# Fitting a nanobody to a DUF4406 domain-containing protein

An aspartate in a loop of the target, a DUF4406 domain-containing protein, was the landmark of this binding site. The nanobody's CDR3 ran alongside it, with a group of aromatic target side chains close by. All structures and binding effects described here were computed by structure prediction, and none was measured.

Target sequence: MKKRVYIAGPMTGLPQFNYPAFNAAAQRLRALGFEVENPAENPDPKCGTWLGYMRLAIRQLVTCDVVALLPGWRGSRGARIERWLAGMLGFTVVLESAIQHGPEVFNG

Starting nanobody: QLQLVESGGGLVQAGGSMRLSCAASGSVSDRLFGWHRQAPGKQRELVAAIMGEDTYYDDSVKGRFTISRDNTKNTVYLQMNSLKVEDTAVYYCARMFRNSIKLSYWGQGTQVTVSS

Folding the sequences together gives this model.
């Protein structure tokens, strides 16, 4: 069984838009066997606006089962929205660091 | 096509202050803008960025520089305080995208020279 994980965390306020942290998490989770939606791998929206990035992110998020939170997510408006929406939609919401095993064990 | 025009550069004594302005031909309110600088013989480096309420500062300028915007004037600012000789560079305003610098639009640059 494949679990799909969305990675949420702060971007704009960090060096390189925190892409190294997003990409490292995606690599680690994929190595554990998860399917991963990583916003740092998204194309830029044509408008290049915060709302454009958020709409792309939300389209990805709704295809997932799990939200994995990176450090600093509480300080990011986008990550807080994603976490809130995931909670309302019945997702599993966890810290990325807490995911230690692949989807077969994670799901039970 | 977005046009960006920087102004406000010049000569200033170390310890002084200066404000750079970047007039944009379009909205600045929800788009990613940044100030970069290029010192002689060095690569252009990102100094500060703003999108919405989020800001970023390079460690070398944190606490001394402030990026801001005026949505009614479509202008992005860089307030530079406690200037050092090391801040001497050509400063560029840029309209940026997260994934590709190719999509960035650049102003012409404004020289900032900090004398001791």
């Amino acid at each position: 069984m494949k679990k799909r994980v969305y990675i949420a965390g702060p971007m704009t306020g960090l060096p390189q838009f925190n892409y190294p942290a997003f990409n490292a998490a995606a690599q680690r989770l994929r190595a554990l066997g998860f399917e991963v939606e990583n916003p740092a791998e998204n194309p830029d929206p044509k408008c290049g606006t915060w709302l454009g990035y958020m709409r792309l992110a939300i389209r990805q998020l709704v295809t997932c089962d799990v939200v994995a939170l990176l450090p600093g997510w509480r300080g990011s408006r986008g990550a807080r929205i994603e976490r809130w929406l995931a909670g309302m939609l019945g997702f599993t919401v966890v810290l990325e660091s807490a995911i230690q095993h692949g989807p077969e064990v994670f799901n039970g | 096509q977005l046009q960006l025009v920087e102004s406000g550069g010049g000569l200033v004594q170390a310890g002084g202050s200066m404000r750079l302005s970047c007039a944009a031909s379009g909205s600045v309110s929800d788009r990613l803008f940044g100030w970069h600088r290029q010192a002689p013989g060095k690569q252009r480096e990102l100094v500060a960025a703003i999108m919405g309420e989020d800001t970023y500062y390079d460690d070398s300028v944190k606490g001394r520089f402030t990026i801001s915007r005026d949505n009614t004037k479509n202008t992005v600012y860089l307030q530079m305080n406690s200037l050092k000789v090391e801040d001497t560079a050509v400063y560029y305003c840029a309209r940026m995208f997260r994934n590709s610098i190719k999509l960035s639009y650049w102003g012409q640059g404004t020289q900032v020279t900090v004398s001791s």

Residues are numbered sequentially along each chain, without an antibody numbering scheme. In the starting model, CDR3 hydrogen-bonded through its backbone to the aspartate, target D44, and also reached target F17, Y19 and Y53. CDR1 and CDR2 both met target W50, and CDR2 also covered the target loop from T12 to P15. Each step swapped one or two binder residues in the working design, meaning the best variant up to that point.

## CDR3 and CDR1 along the target's D44 loop

Step 1 was R95->K in CDR3. The arginine lay against target G48 and hydrogen-bonded to the backbone of target C47 and G48. Assessed against the target, the variant showed essentially no change in predicted affinity, and R95 stayed. The lysine only grazed target G48, which suggested that the arginine's hydrogen bonds added little, at least while a positive charge remained.

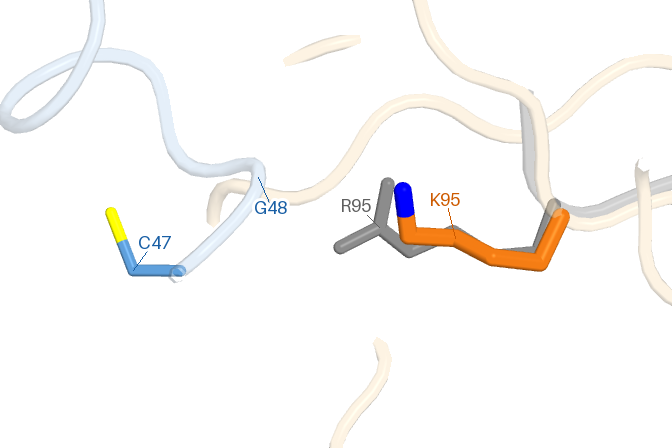
R95->K beside target C47 and G48, with the old side chain in gray, the new one in orange and target residues in blue. Each close-up shows one of several predicted models, with close polar atoms joined by dashes; the discussion ignores those that don't recur across predictions.

Step 2, N99->I, replaced an asparagine that hydrogen-bonded to target Y19 and the backbone of target N42, and also met target D44 through packing and its own backbone. The swap appeared highly detrimental to modelled binding and was dropped. The variant could not be placed reliably on the target. A branched, nonpolar side chain probably suited these polar surroundings poorly.

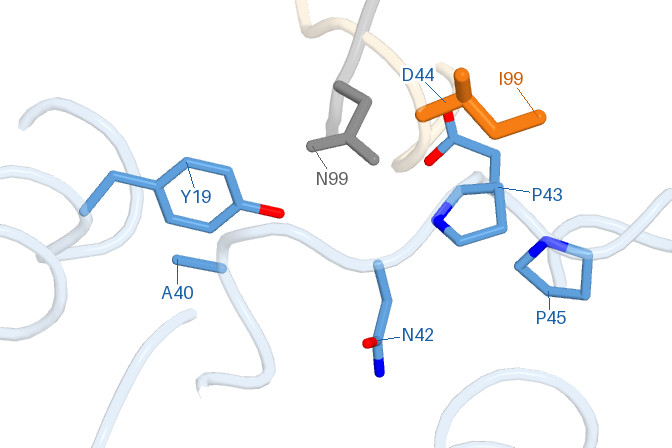
N99->I, laid onto the earlier design's pose, near target Y19, N42 and D44.

Step 3 made D30->S in CDR1, where the aspartate touched target T49 and shared a backbone-to-backbone hydrogen bond with target W50. The variant was predicted to be a worse binder than the working design, so D30 remained. No dependable binding geometry emerged. Target W50 lay at the start of a helix, where a nearby negative charge is often favorable, and serine may have forfeited that benefit.

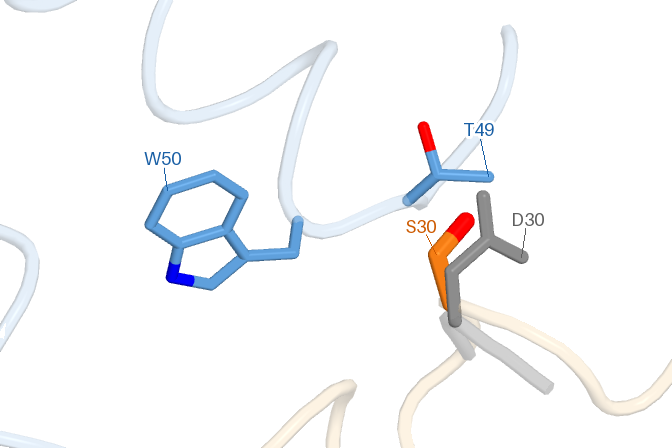
D30->S next to target T49 and W50.

Step 4 was R98->P in CDR3. The arginine rested against target M11, F17 and Y53, while its backbone hydrogen-bonded to target D44 and Y53. As far as predicted binding went, the swap was detrimental, and it was set aside. The variant's placement was uncertain, but proline lacks a backbone amide hydrogen and has little reach, so it plausibly compromised both kinds of contact.

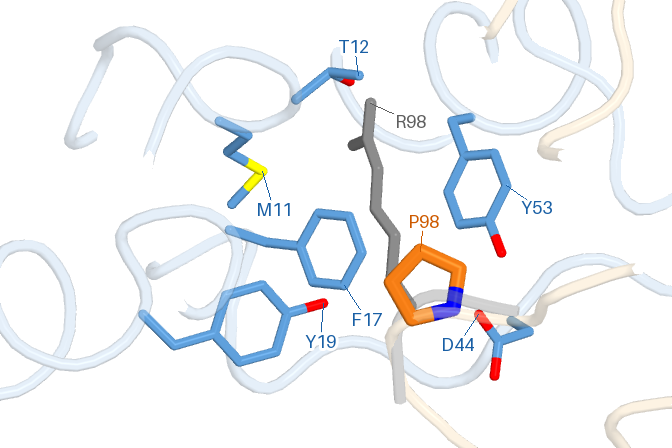
R98->P among target M11, F17, D44 and Y53.

Step 5, N99->K, again replaced the asparagine that bonded to target Y19, N42 and D44. Modelled against the target, this variant showed a gain in affinity, and K99 entered the working design. The lysine kept the backbone hydrogen bond to target D44 and formed a new one to the backbone of target A40. Its slender, flexible chain probably delivered a donor group to a carbonyl beyond asparagine's reach.

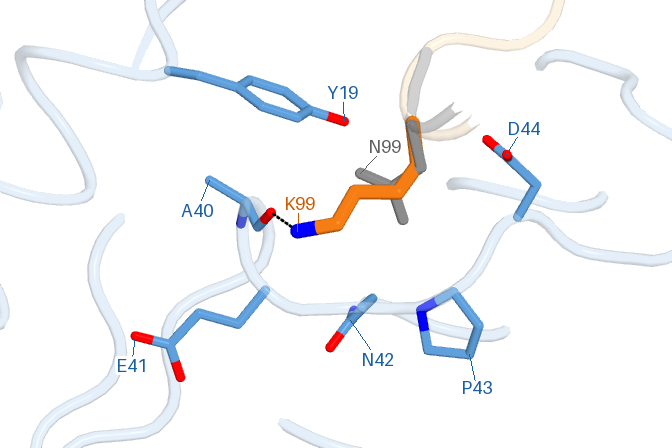
N99->K with target Y19, A40, N42 and D44.

## The three CDRs around target W50, Y53 and D44

Step 6 combined M51->F and Y56->L in CDR2. The methionine contacted target W50 and Y53, and the tyrosine lay along target G13, L14 and P15. The pair appeared detrimental to predicted binding and was not kept. No trustworthy model of the complex resulted. A rigid ring might have crowded the target's aromatics, or leucine might have covered the loop less well, but the effects could not be separated.

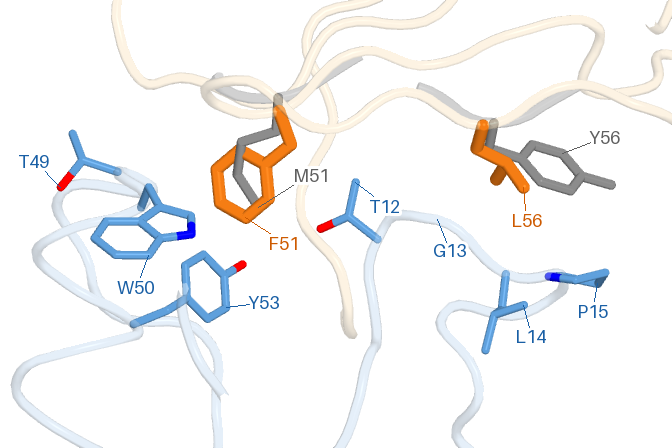
M51->F and Y56->L with target G13, L14, P15, W50 and Y53.

Step 7 paired D30->R with F97->H. Binder D30 then touched target T49 and W50 and hydrogen-bonded to the backbone of target W50 and L51, while binder F97 sat against target D44 and G48. The variant was computed to be a far worse binder than the working design and was discarded. Its position on the target was unresolved. The charge reversal, the smaller and more polar ring, or both could have been responsible.

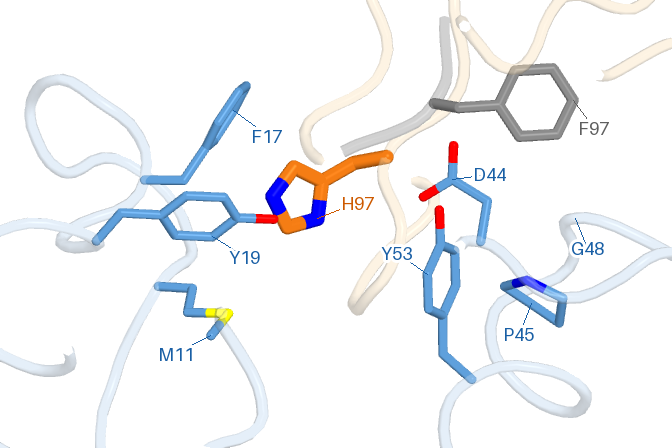
The F97->H swap near target D44, P45, G48 and Y53.

Step 8, R98->E, changed the arginine that lay against target M11, F17 and Y53. For predicted binding, the swap was strongly detrimental, and the arginine stayed. The model offered no reliable contacts to inspect. A likely reason was that glutamate brought a negative charge close to target D44 while offering little surface to the nonpolar patch.

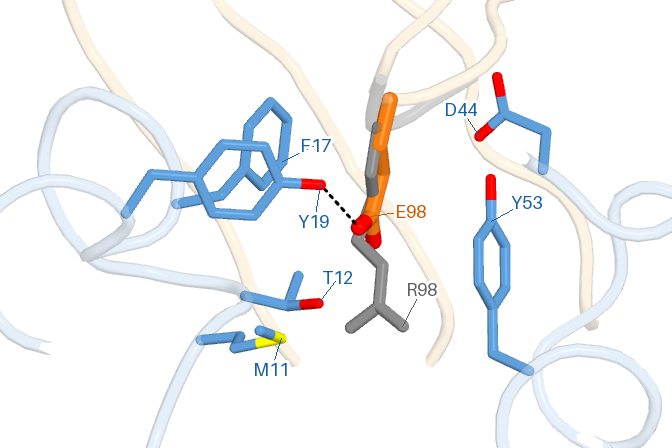
R98->E among target M11, F17, D44 and Y53.

Step 9 was S100->R, at a serine whose backbone hydrogen-bonded to target D44. Evaluated against the target, the variant showed a loss in predicted affinity and was not adopted. The arginine preserved that bond and added a salt bridge to target D44, while binder K99 gained contact with target Y19 and D44. These additions did not explain the loss.

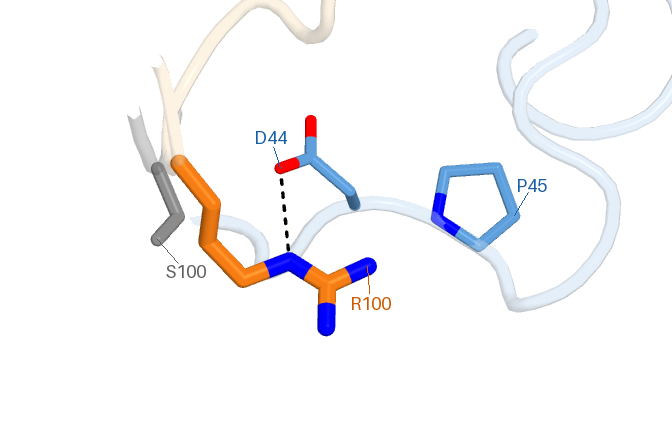
S100->R beside target D44 and P45.

## CDR2 and the target surface near T12

Step 10 joined G52->E with D54->E. The glycine had no consistent contact with the target, and the aspartate touched target T12. Together the swaps appeared beneficial to modelled binding, and both were carried forward alongside K99.

Binder E52 leaned on target W50 and formed a salt bridge with target R77. Binder E54 still touched target T12 and also hydrogen-bonded to the backbone of target R77, although binder D30 lost its bond to target L51. The long acidic side chains probably helped by extending the interface to the target's arginine, but neither was tested alone.

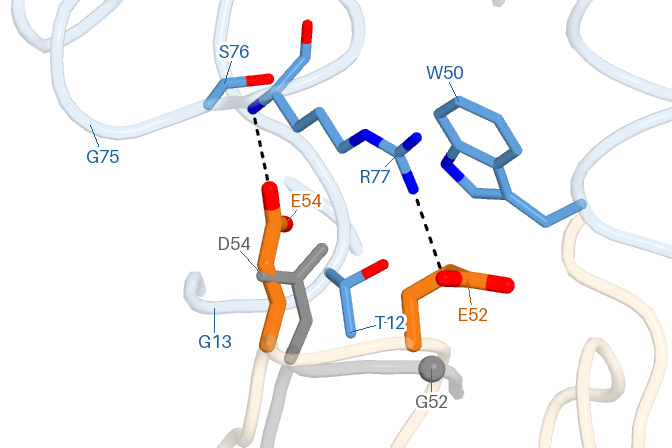
G52->E and D54->E with target T12, W50 and R77.

## CDR3 beside target Y19 and Y53

Step 11 was K99->Y. At this stage the lysine touched target Y19, bonded to the backbone of target A40, and held target D44 through its own backbone. The variant was expected to be a much worse binder than the working design, so K99 was retained. The tyrosine made broad contact with target M11, Y19, P39, N42, D44 and Y53, but binder E52 and E54 lost their links to target R77. Accommodating the ring may have shifted the nanobody, besides removing a useful charge.

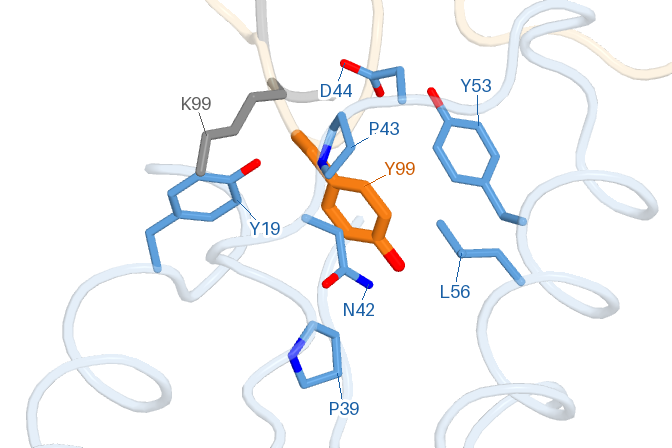
K99->Y among target Y19, P39, N42, D44 and Y53.

Step 12 was R98->F. The arginine then contacted target M11 and Y53, with its backbone bonded to target D44 and Y53. In terms of predicted binding, the swap was highly beneficial, and F98 joined the working design.

The phenylalanine kept the backbone bonds and nestled among target T12, F17, Y19 and Y53. Binder L46 and A49 came into contact with target F17, and binder L103 with target D44, while binder K99 lost its bond to target A40. An uncharged ring probably matched this aromatic patch better than arginine had, letting nearby parts of the nanobody settle closer.

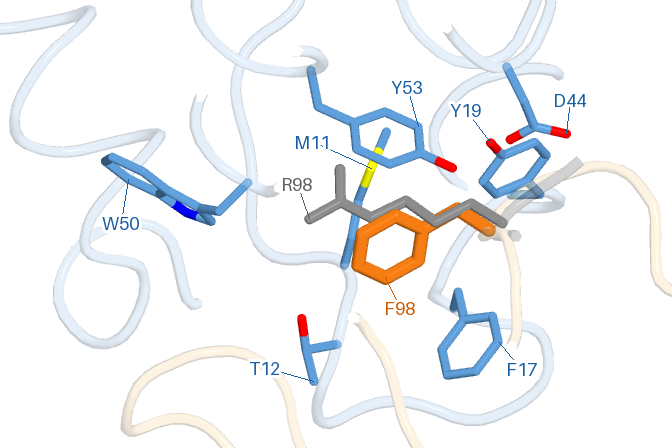
R98->F among target T12, F17, Y19 and Y53.

## CDR1 at target W50

Step 13, D30->H, replaced an aspartate whose contact was by then the backbone-to-backbone hydrogen bond with target W50. Modelled against the target, the variant showed a large loss in affinity, and D30 was kept. Histidine maintained that bond. Elsewhere, binder E53 gained a salt bridge with target R77, binder K99 moved its hydrogen bond from the backbone of target E41 to that of A40, and binder L103 left target D44. These mixed changes gave no clear explanation, though the result agreed with the serine swap in suggesting a preference for aspartate.

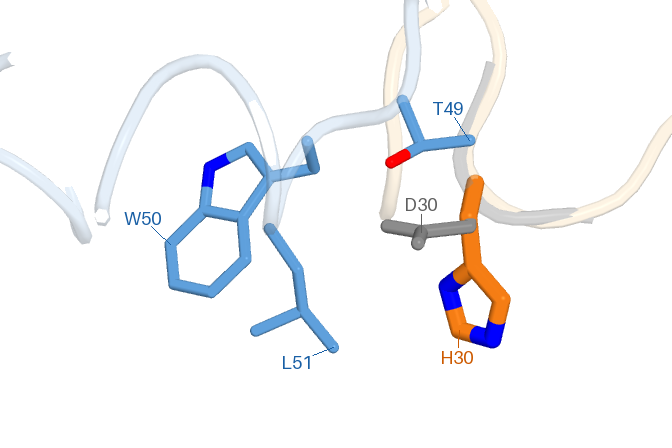
D30->H next to target T49, W50 and L51.

## CDR3 side chains around target D44

Step 14, F97->L, exchanged the ring that lay against target D44 and G48 for an aliphatic side chain. It appeared severely detrimental to predicted binding and was rejected. The variant had no well-defined placement. Hydrophobicity alone seemed insufficient, perhaps because a flat ring fitted against this glycine-containing loop better than a branched chain could.

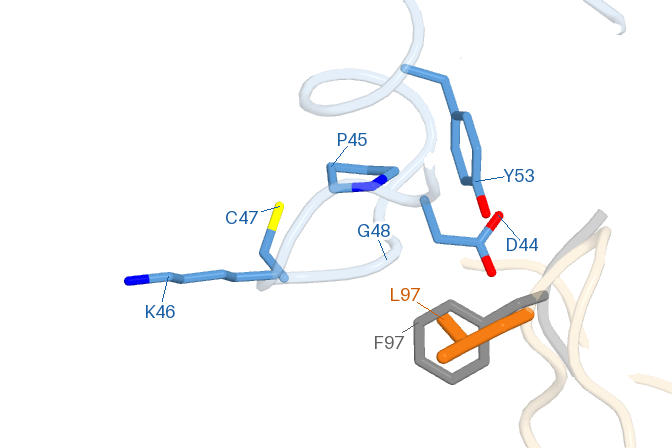
F97->L beside the target loop from D44 to G48.

Step 15 made L103->F, at a leucine that touched target D44. The variant was predicted to bind less well than the working design, and the leucine stayed. The phenylalanine found no lasting contact with the target, and binder M96 lost target F17. New contacts formed from binder K99, S100 and I101 to target A40, D44 and F17, respectively. The larger side chain may have rearranged CDR3 into a less favorable shape.

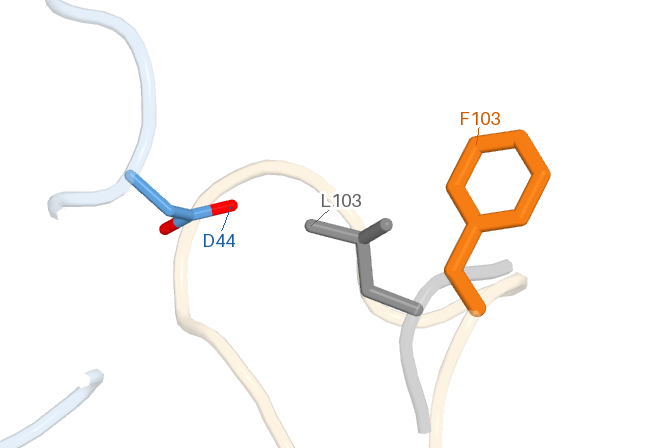
L103->F near target D44.

Step 16 repeated S100->R, now in a binder carrying E52, E54 and F98. The serine still bonded through its backbone to target D44. As far as modelled binding went, the swap was strongly detrimental, and S100 remained. Arginine again kept that bond and added a salt bridge to target D44, but binder R95 no longer rested on target G48, nor binder L103 on target D44. Taken with step 9, this suggested that fitting arginine into the loop cost more than its salt bridge returned.

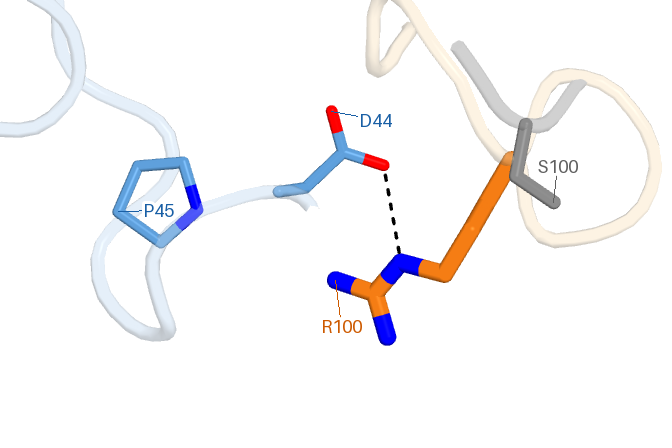
S100->R with target D44 and P45.

Step 17, F97->Y, added a hydroxyl to the ring that contacted target D44 and G48. Assessed against the target, the variant showed about the same predicted affinity, so the working design kept F97. Tyrosine touched the same target residues. Alongside the leucine result, this implied that the six-membered aromatic ring mattered and the hydroxyl was simply tolerated.

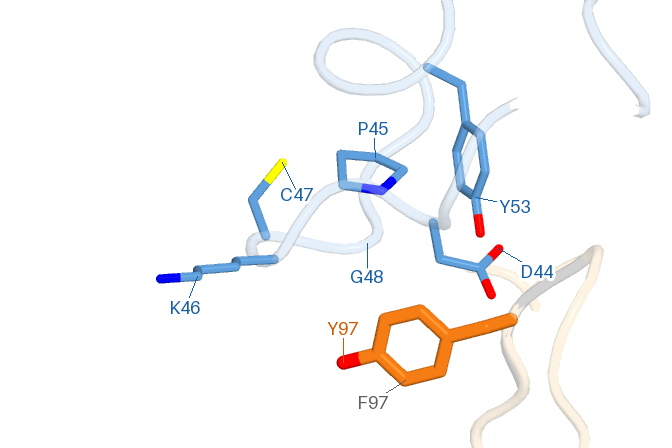
F97->Y beside the target loop from D44 to G48.

## CDR3 at the target segment from P39 to D44

Step 18 was K99->F. The lysine now touched target Y19 and bonded to the backbone of target E41, with its own backbone still bonded to target D44. The swap appeared very detrimental to computed binding and was dropped. Phenylalanine kept the bond to target D44 and touched target M11, Y19, P39, A40, N42, D44 and Y53, but binder F98 lost target Y19 and binder L103 lost target D44. The ring could not replace lysine's side-chain hydrogen bond and probably crowded its neighbor.

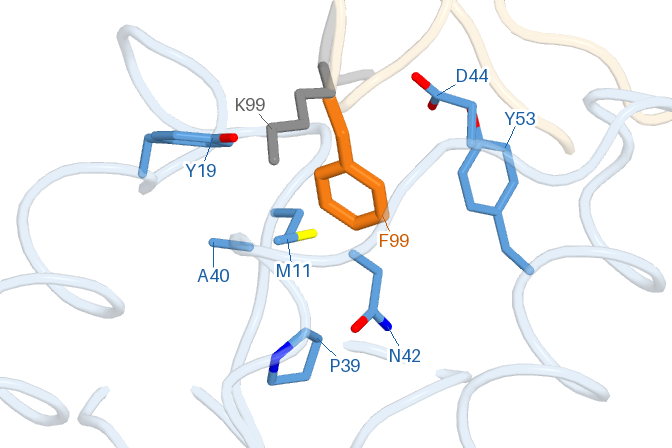
K99->F among target M11, Y19, P39, A40, N42, D44 and Y53.

Step 19, K99->W, replaced the same lysine, with its contacts to target Y19, E41 and D44. The variant was predicted to be a far worse binder than the working design and was not kept. Tryptophan reached as far as target P43 and L56 and hydrogen-bonded to the backbone of target P39. Binder F98 gained target M11 but again lost target Y19. Each aromatic tried at binder position 99 thus gained local contacts while disturbing others, consistent with a space better suited to a slim, polar side chain.

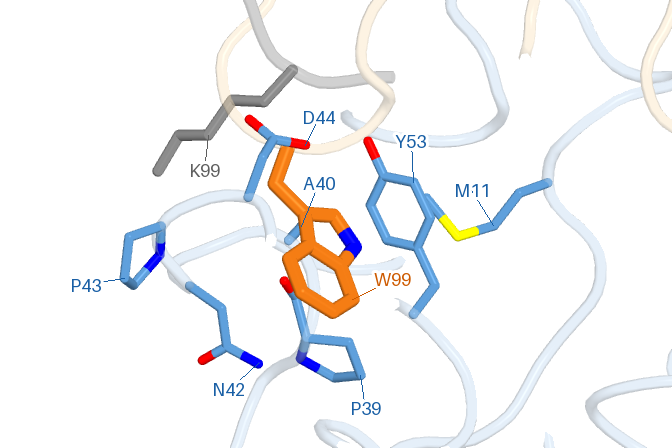
K99->W among target M11, P39, A40, P43, D44 and Y53.

## The whole interface

The best design overall carried G52->E, D54->E, R98->F and N99->K. It was predicted to bind far better than the starting nanobody, and its interface was modelled with confidence.

Final nanobody: QLQLVESGGGLVQAGGSMRLSCAASGSVSDRLFGWHRQAPGKQRELVAAIMEEETYYDDSVKGRFTISRDNTKNTVYLQMNSLKVEDTAVYYCARMFFKSIKLSYWGQGTQVTVSS

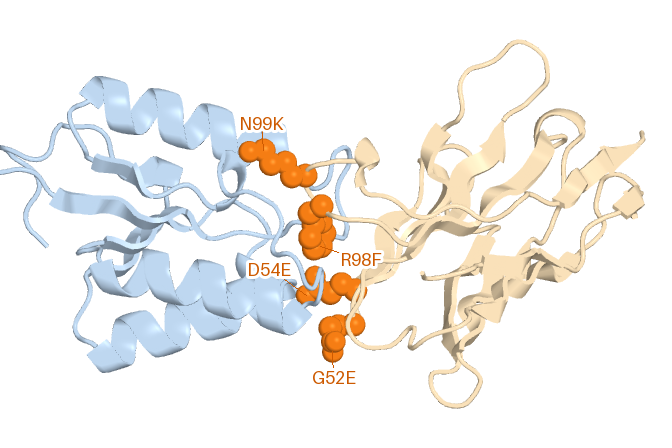
The final complex, with the target in pale blue, the binder in pale orange and the side chains that differ from the start as orange spheres.

The predictions favored a CDR3 whose backbone at positions 98 to 100 hydrogen-bonded to target D44. Along that stretch of the binder, they favored phenylalanine at 98 for the patch of target F17, Y19 and Y53, lysine at 99 to reach the target backbone near A40 and E41, and the small serine at 100. Binder position 97 accepted either phenylalanine or tyrosine, and position 95 either arginine or lysine. Around this core, the models preferred binder D30 near target W50, binder L103 against target D44, and the binder pair E52 and E54 facing target R77.

The binder changes to avoid, according to the predictions, were proline or glutamate at 98, isoleucine or an aromatic ring at 99, leucine at 97, arginine at 100, phenylalanine at 103, serine or histidine at 30, and the combination of M51->F with Y56->L. Added contacts alone were a poor guide, and the models favored side chains whose size and chemistry matched the part of the target they faced.